# Editing a minibinder against a PepSY domain-containing protein

The target was a PepSY domain-containing protein from the Terrabacteria group.

Target sequence: MLEVKEAVRIATEYIQTLFNEKQIPELRLEEVELTPDNRFWEVTLSFVVREPTAYLSLGDAARTREYKIFRINAETGQVQSMKIRKV

Starting minibinder: MRVQKIFFIFRDGGWRAEVESDDEEAARRTAEFLREVMERYNAEVEVVRYVDKDGNFVYRFEGRRRRQ

Folding the sequences together gives this model.
Amino acid sequence: MLEVKEAVRIATEYIQTLFNEKQIPELRLEEVELTPDNRFWEVTLSFVVREPTAYLSLGDAARTREYKIFRINAETGQVQSMKIRKV
Amino acid sequence: MRVQKIFFIFRDGGWRAEVESDDEEAARRTAEFLREVMERYNAEVEVVRYVDKDGNFVYRFEGRRRRQ
């Protein structure tokens, strides 16, 4: 069974690959839990996304924190799903 | 198959975590990782460690963010 450190690393690397970026702005671990049947790690990461817009006022940046919920197979490390949670 | 219960959550301006396992070394490694995460977030971390009535190794954490 994967340890928690490996599950978090897998989720982090998944995001880095999707964004083609090694540094994800203000990446934070929000939650981690092993499912009651011990089959999956559920990992929630958050990070900051800056939205470019023509309507932003001078000096202000729109900052949105996005949340990604990963379900990772605890035996194999395969990401079964990644879901976007908008707050 | 070892029984293992783990959660880590940010709530109410701080972090809470719990690790419970019948494997002492697995419990310790997991607890060390979670402590390191909380410390990375500038949390003041309090840890309680004990063995419960069923013989499981338990770590309970409260981390509060402090910058004063």

All structures and changes in binding described here were computational predictions, and none was checked by experiment.

## Design 1: F7Y

The starting binder served as the first template, the best design so far. Its F7, on the first strand, only grazed target V32 and E33. With F7Y, the binder was predicted to bind about as tightly as before. Tyrosine made the same glancing contacts, so its hydroxyl apparently added little.

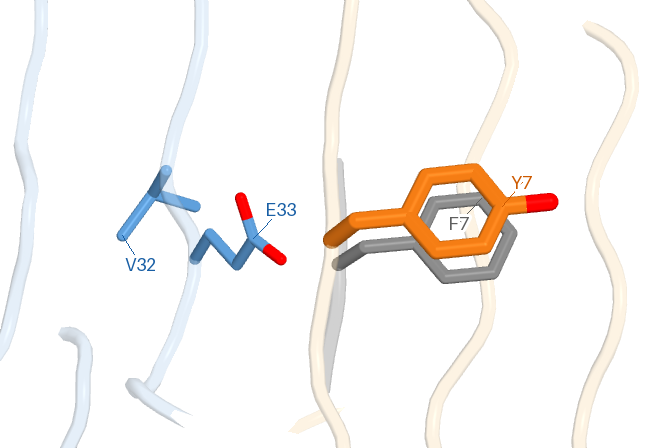
F7Y beside target V32 and E33, with the old side chain gray, the new one orange and target residues blue. Only one of the repeated predictions is pictured each time, with dashes for its possible hydrogen bonds; the discussion ignores those that don't recur across predictions.

## Design 2: R2L

Binder R2, in the N-terminal loop, brushed target N38. Editing it to leucine left predicted binding essentially unchanged. L2 still brushed N38, suggesting that the charge mattered little here, although the backbone hydrogen bond between binder I6 and target L34 was lost.

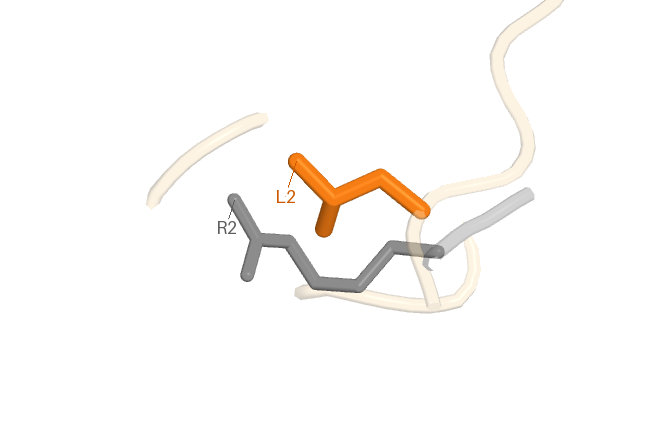
R2L, with no target residue near enough to be drawn.

## Design 3: F7L

F7L removed the binder ring that skimmed target V32 and E33. This design was predicted to bind much like the template. Leucine kept both light contacts, so aromaticity seemed dispensable here.

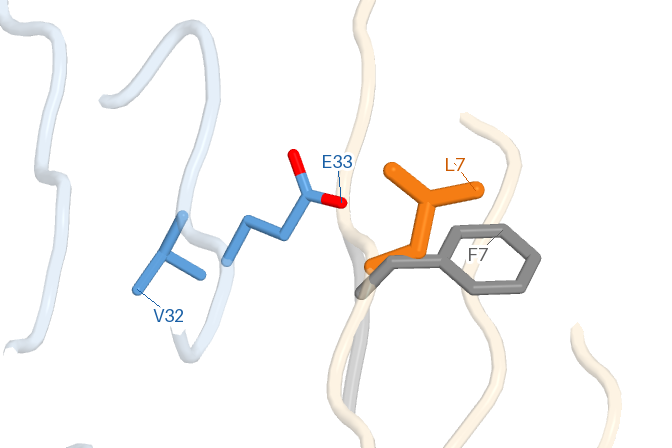
F7L beside target V32 and E33.

## Design 4: Q4M

Q4, early in the binder's first strand, lay lightly against target M1, L34 and N38. Methionine in its place made no real difference to predicted binding. It grazed only L34 and N38, probably burying too little surface to benefit from being nonpolar.

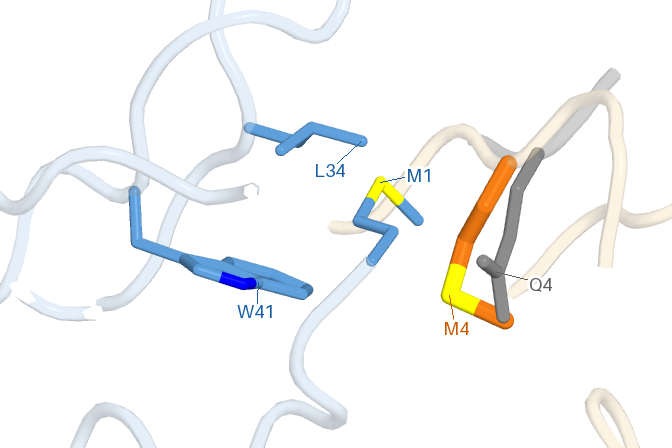
Q4M with target M1, L34 and W41.

## Design 5: I9P and R65F

Binder I9, on the first strand, packed against target E31, while R65, on the fourth, had no consistent target contact. With both edited, the design was predicted to bind more weakly, and no reliable pose emerged. Proline lacks a backbone NH and may have distorted the binding strand, but the two edits' effects could not be separated.

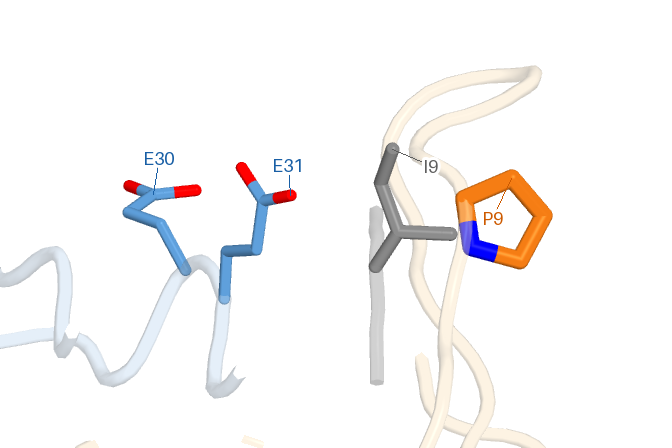
I9P with target E30 and E31.

## Design 6: F8N

F8, on the binder's first strand, rested against target L29, E30, E31 and V32, and formed a backbone hydrogen bond with V32. Weaker binding was predicted for F8N. Its pose was uncertain, but a small amide would plausibly cover nonpolar L29 and V32 poorly.

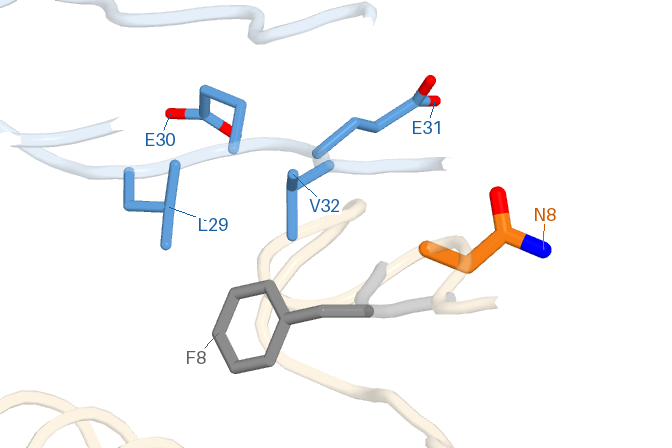
F8N laid onto the template's pose, with target L29, E30, E31 and V32.

## Design 7: F8D

F8D put a carboxylate in place of the binder ring covering target L29 through V32. The design was predicted to bind more weakly and lacked a dependable pose. Aspartate probably sacrificed nonpolar packing while bringing negative charge near target E30 and E31.

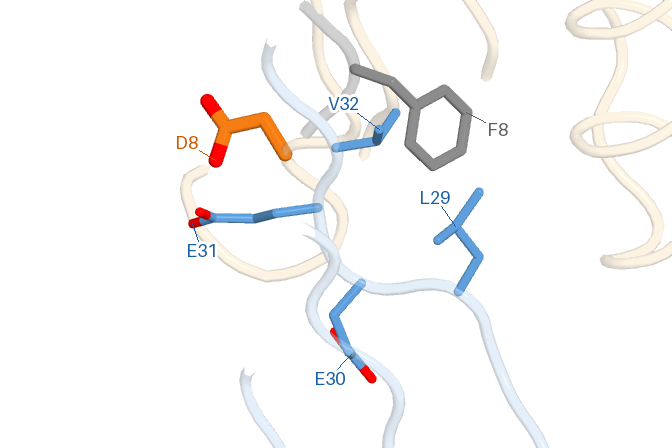
F8D laid onto the template's pose, with target L29, E30, E31 and V32.

## Design 8: Y41Q

Y41, on the binder's helix, leaned on target R28 and hydrogen-bonded to the backbone of target L29. The Y41Q design was predicted to bind more tightly and became the template. Glutamine preserved both interactions and also packed against L29. Its slimmer, flexible side chain may have reached that backbone more comfortably.

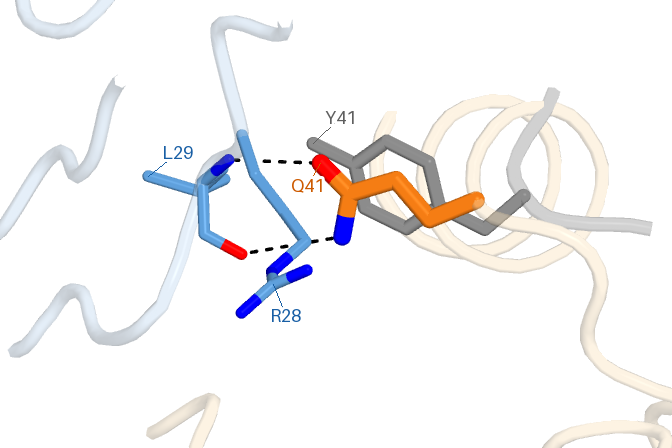
Y41Q with target R28 and L29.

## Design 9: F7L and F33L

Binder F7 grazed target V32 and E33, whereas F33, on the helix, sat against target V4, K5 and V8. Changing both to leucine gave a design predicted to bind far more weakly, with no trustworthy pose. Since F7L alone had been neutral in the starting binder, losing the broad F33 ring was the likelier cause, though F33L was not tested alone.

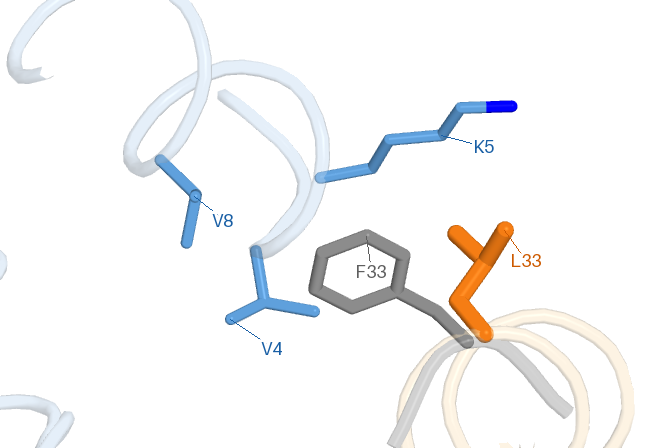
F33L laid onto the template's pose, with target V4, K5 and V8.

## Design 10: I9R

I9R introduced a positive charge where binder I9 packed against target E31. Predicted binding stayed about level. Arginine kept the packing and formed a salt bridge with E31. Elsewhere, binder I6 lost its packing on target V4, and an unfavorable approach between binder R65 and target R28 disappeared. The bridge may have gained little because exposed charges already interact well with water.

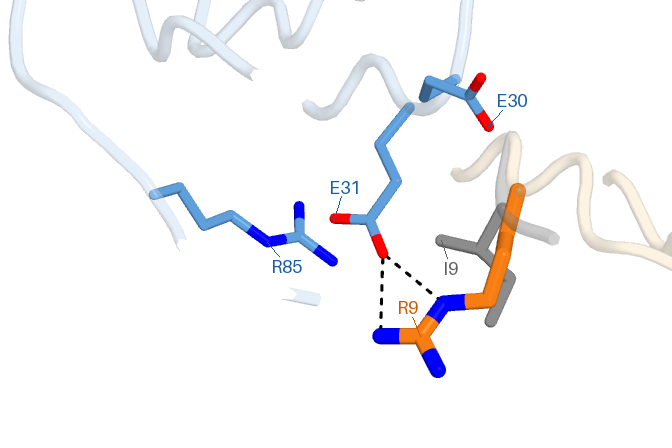
I9R with target E30, E31 and R85.

## Design 11: F8M

F8M replaced the binder ring spanning target L29 through V32 with a flexible nonpolar chain. Tighter binding was predicted, making this the new template. M8 packed only against L29 but retained the backbone hydrogen bond with V32.

Binder F7 now packed against target E33, and binder W15 hydrogen-bonded to the backbone of target E30. Meanwhile, binder F10 lost its backbone bond to E30, and binder I6 its packing on target V4. Methionine perhaps let the surfaces settle together better despite touching fewer residues itself.

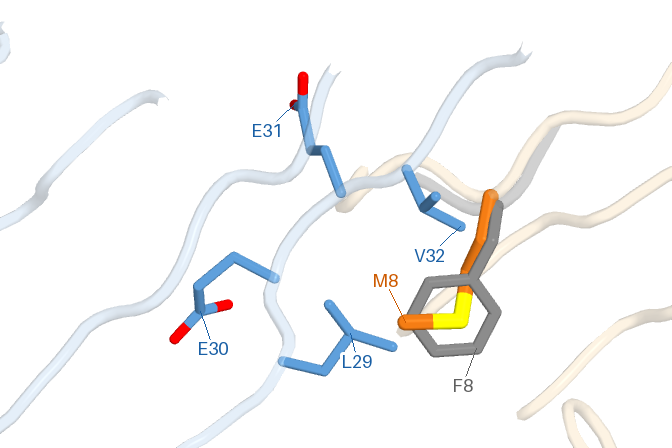
F8M with target L29, E30, E31 and V32.

## Design 12: V37L

V37, on the binder's helix, packed against target L29. Lengthening it to leucine produced a design predicted to bind far more weakly. L37 still met L29, and binder Q41 regained packing there, so the contacts did not explain the drop. Crowding was one possibility.

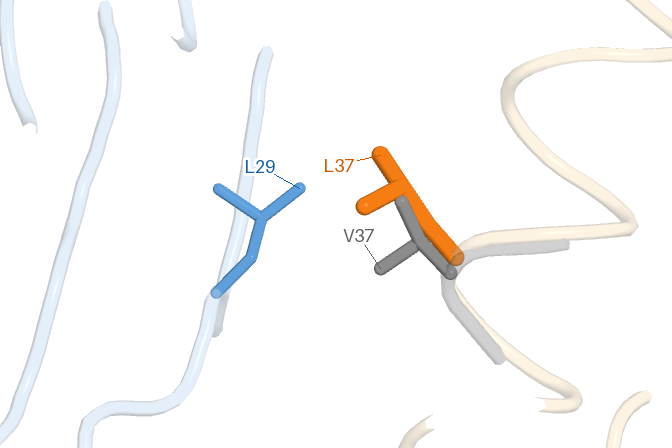
V37L with target L29.

## Design 13: I6L and T30N

Binder I6, on the first strand, packed against target L34 and W41 and shared a backbone hydrogen bond with L34. T30, on the helix, only just reached target V4. Edited together, they gave a design predicted to bind more tightly, which became the template.

L6 kept the backbone bond and packed against target V4 and W41. N30 packed against target E3 and V4 and hydrogen-bonded to the V4 backbone, while binder W15 lost a hydrogen bond to the target L29 backbone. Closer engagement of V4 probably helped, but neither edit could be credited alone.

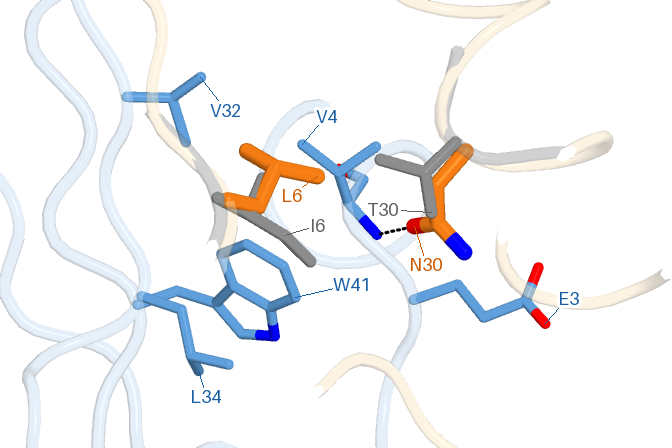
I6L and T30N with target E3, V4, V32, L34 and W41.

## Design 14: M8Q

Binder M8 lay against target L29, with its backbone bonded to target V32. Glutamine, similar in length but polar, was predicted to make the design bind far more weakly. The pose shifted, leaving Q8 skimming target R28 and E30. Binder L6 lost its backbone bond to target L34 and its packing on V4 and W41, while binder L34 moved against target V4. Like asparagine and aspartate, glutamine seemed too polar to anchor the strand.

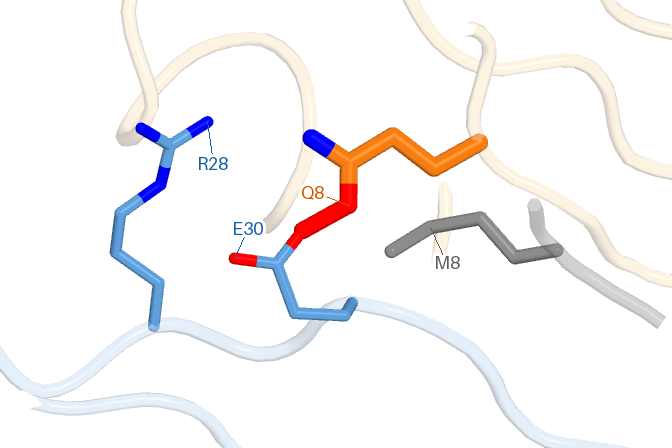
M8Q with target R28 and E30, the old binder laid onto the new pose.

## Design 15: F33A

F33A removed the binder ring covering target V4, K5 and V8. The result was predicted to bind more weakly. Alanine only grazed V4 and K5. Binder V3, L34 and Q41 gained packing against target L34, V4 and L29, respectively, but this apparently could not replace the ring's broad contact.

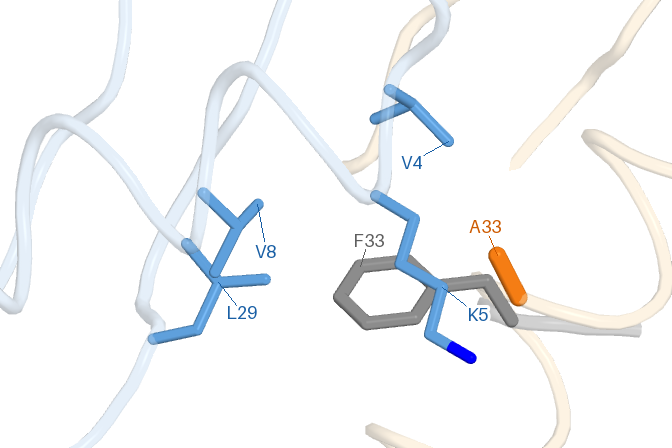
F33A with target V4, K5, V8 and L29.

## Design 16: M8W

M8W placed a large ring system where binder M8 met target L29. This design was predicted to bind more weakly than the template. W8 packed against target L29 and V32 and kept the V32 backbone bond, so lost contact at this position was not the explanation. As methionine had also outperformed phenylalanine, rigid bulk probably fitted less well.

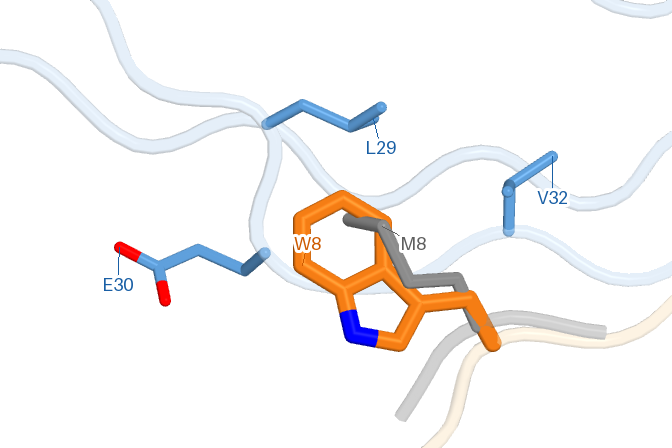
M8W with target L29, E30 and V32.

## The final binder

Design 13 was the best overall, carrying I6L, F8M, T30N and Y41Q. It had a confidently modelled interface and was predicted to bind far more tightly than the starting binder.

Final sequence: MRVQKLFMIFRDGGWRAEVESDDEEAARRNAEFLREVMERQNAEVEVVRYVDKDGNFVYRFEGRRRRQ

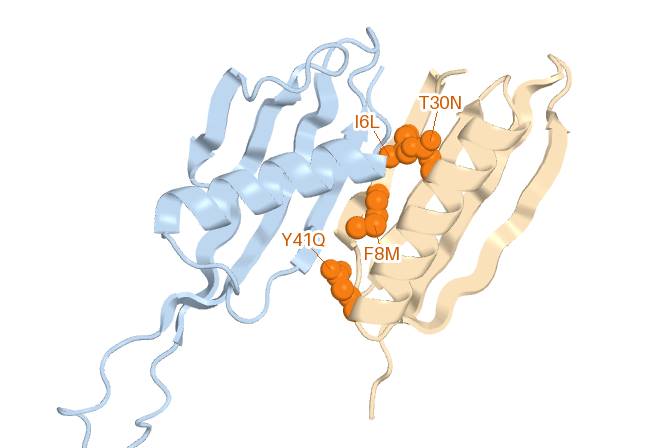
The final complex, with the target pale blue, the binder pale orange and side chains changed from the start as orange spheres.

## What this target wants from a binder

The predictions favored a binder strand paired with the backbone of target V32 and L34. At binder position 8, they favored a flexible nonpolar side chain against target L29: methionine beat both rings, and polar or acidic residues fared poorly. Leucine at position 6, against target V4 and W41, was favored together with asparagine at 30, which bonded to the V4 backbone.

On the binder's helix, the predictions favored phenylalanine at 33 over target V4, K5 and V8, valine rather than leucine at 37, and glutamine at 41 reaching the target L29 backbone. Binder R29 retained its salt bridge with target E3, though its value went untested.

Edits at binder positions 2, 4 and 7 offered no predicted gain, nor did a salt bridge from position 9. The changes to avoid were polarity or excess bulk at 8, shrinking 33, enlarging 37 and possibly proline in the binding strand.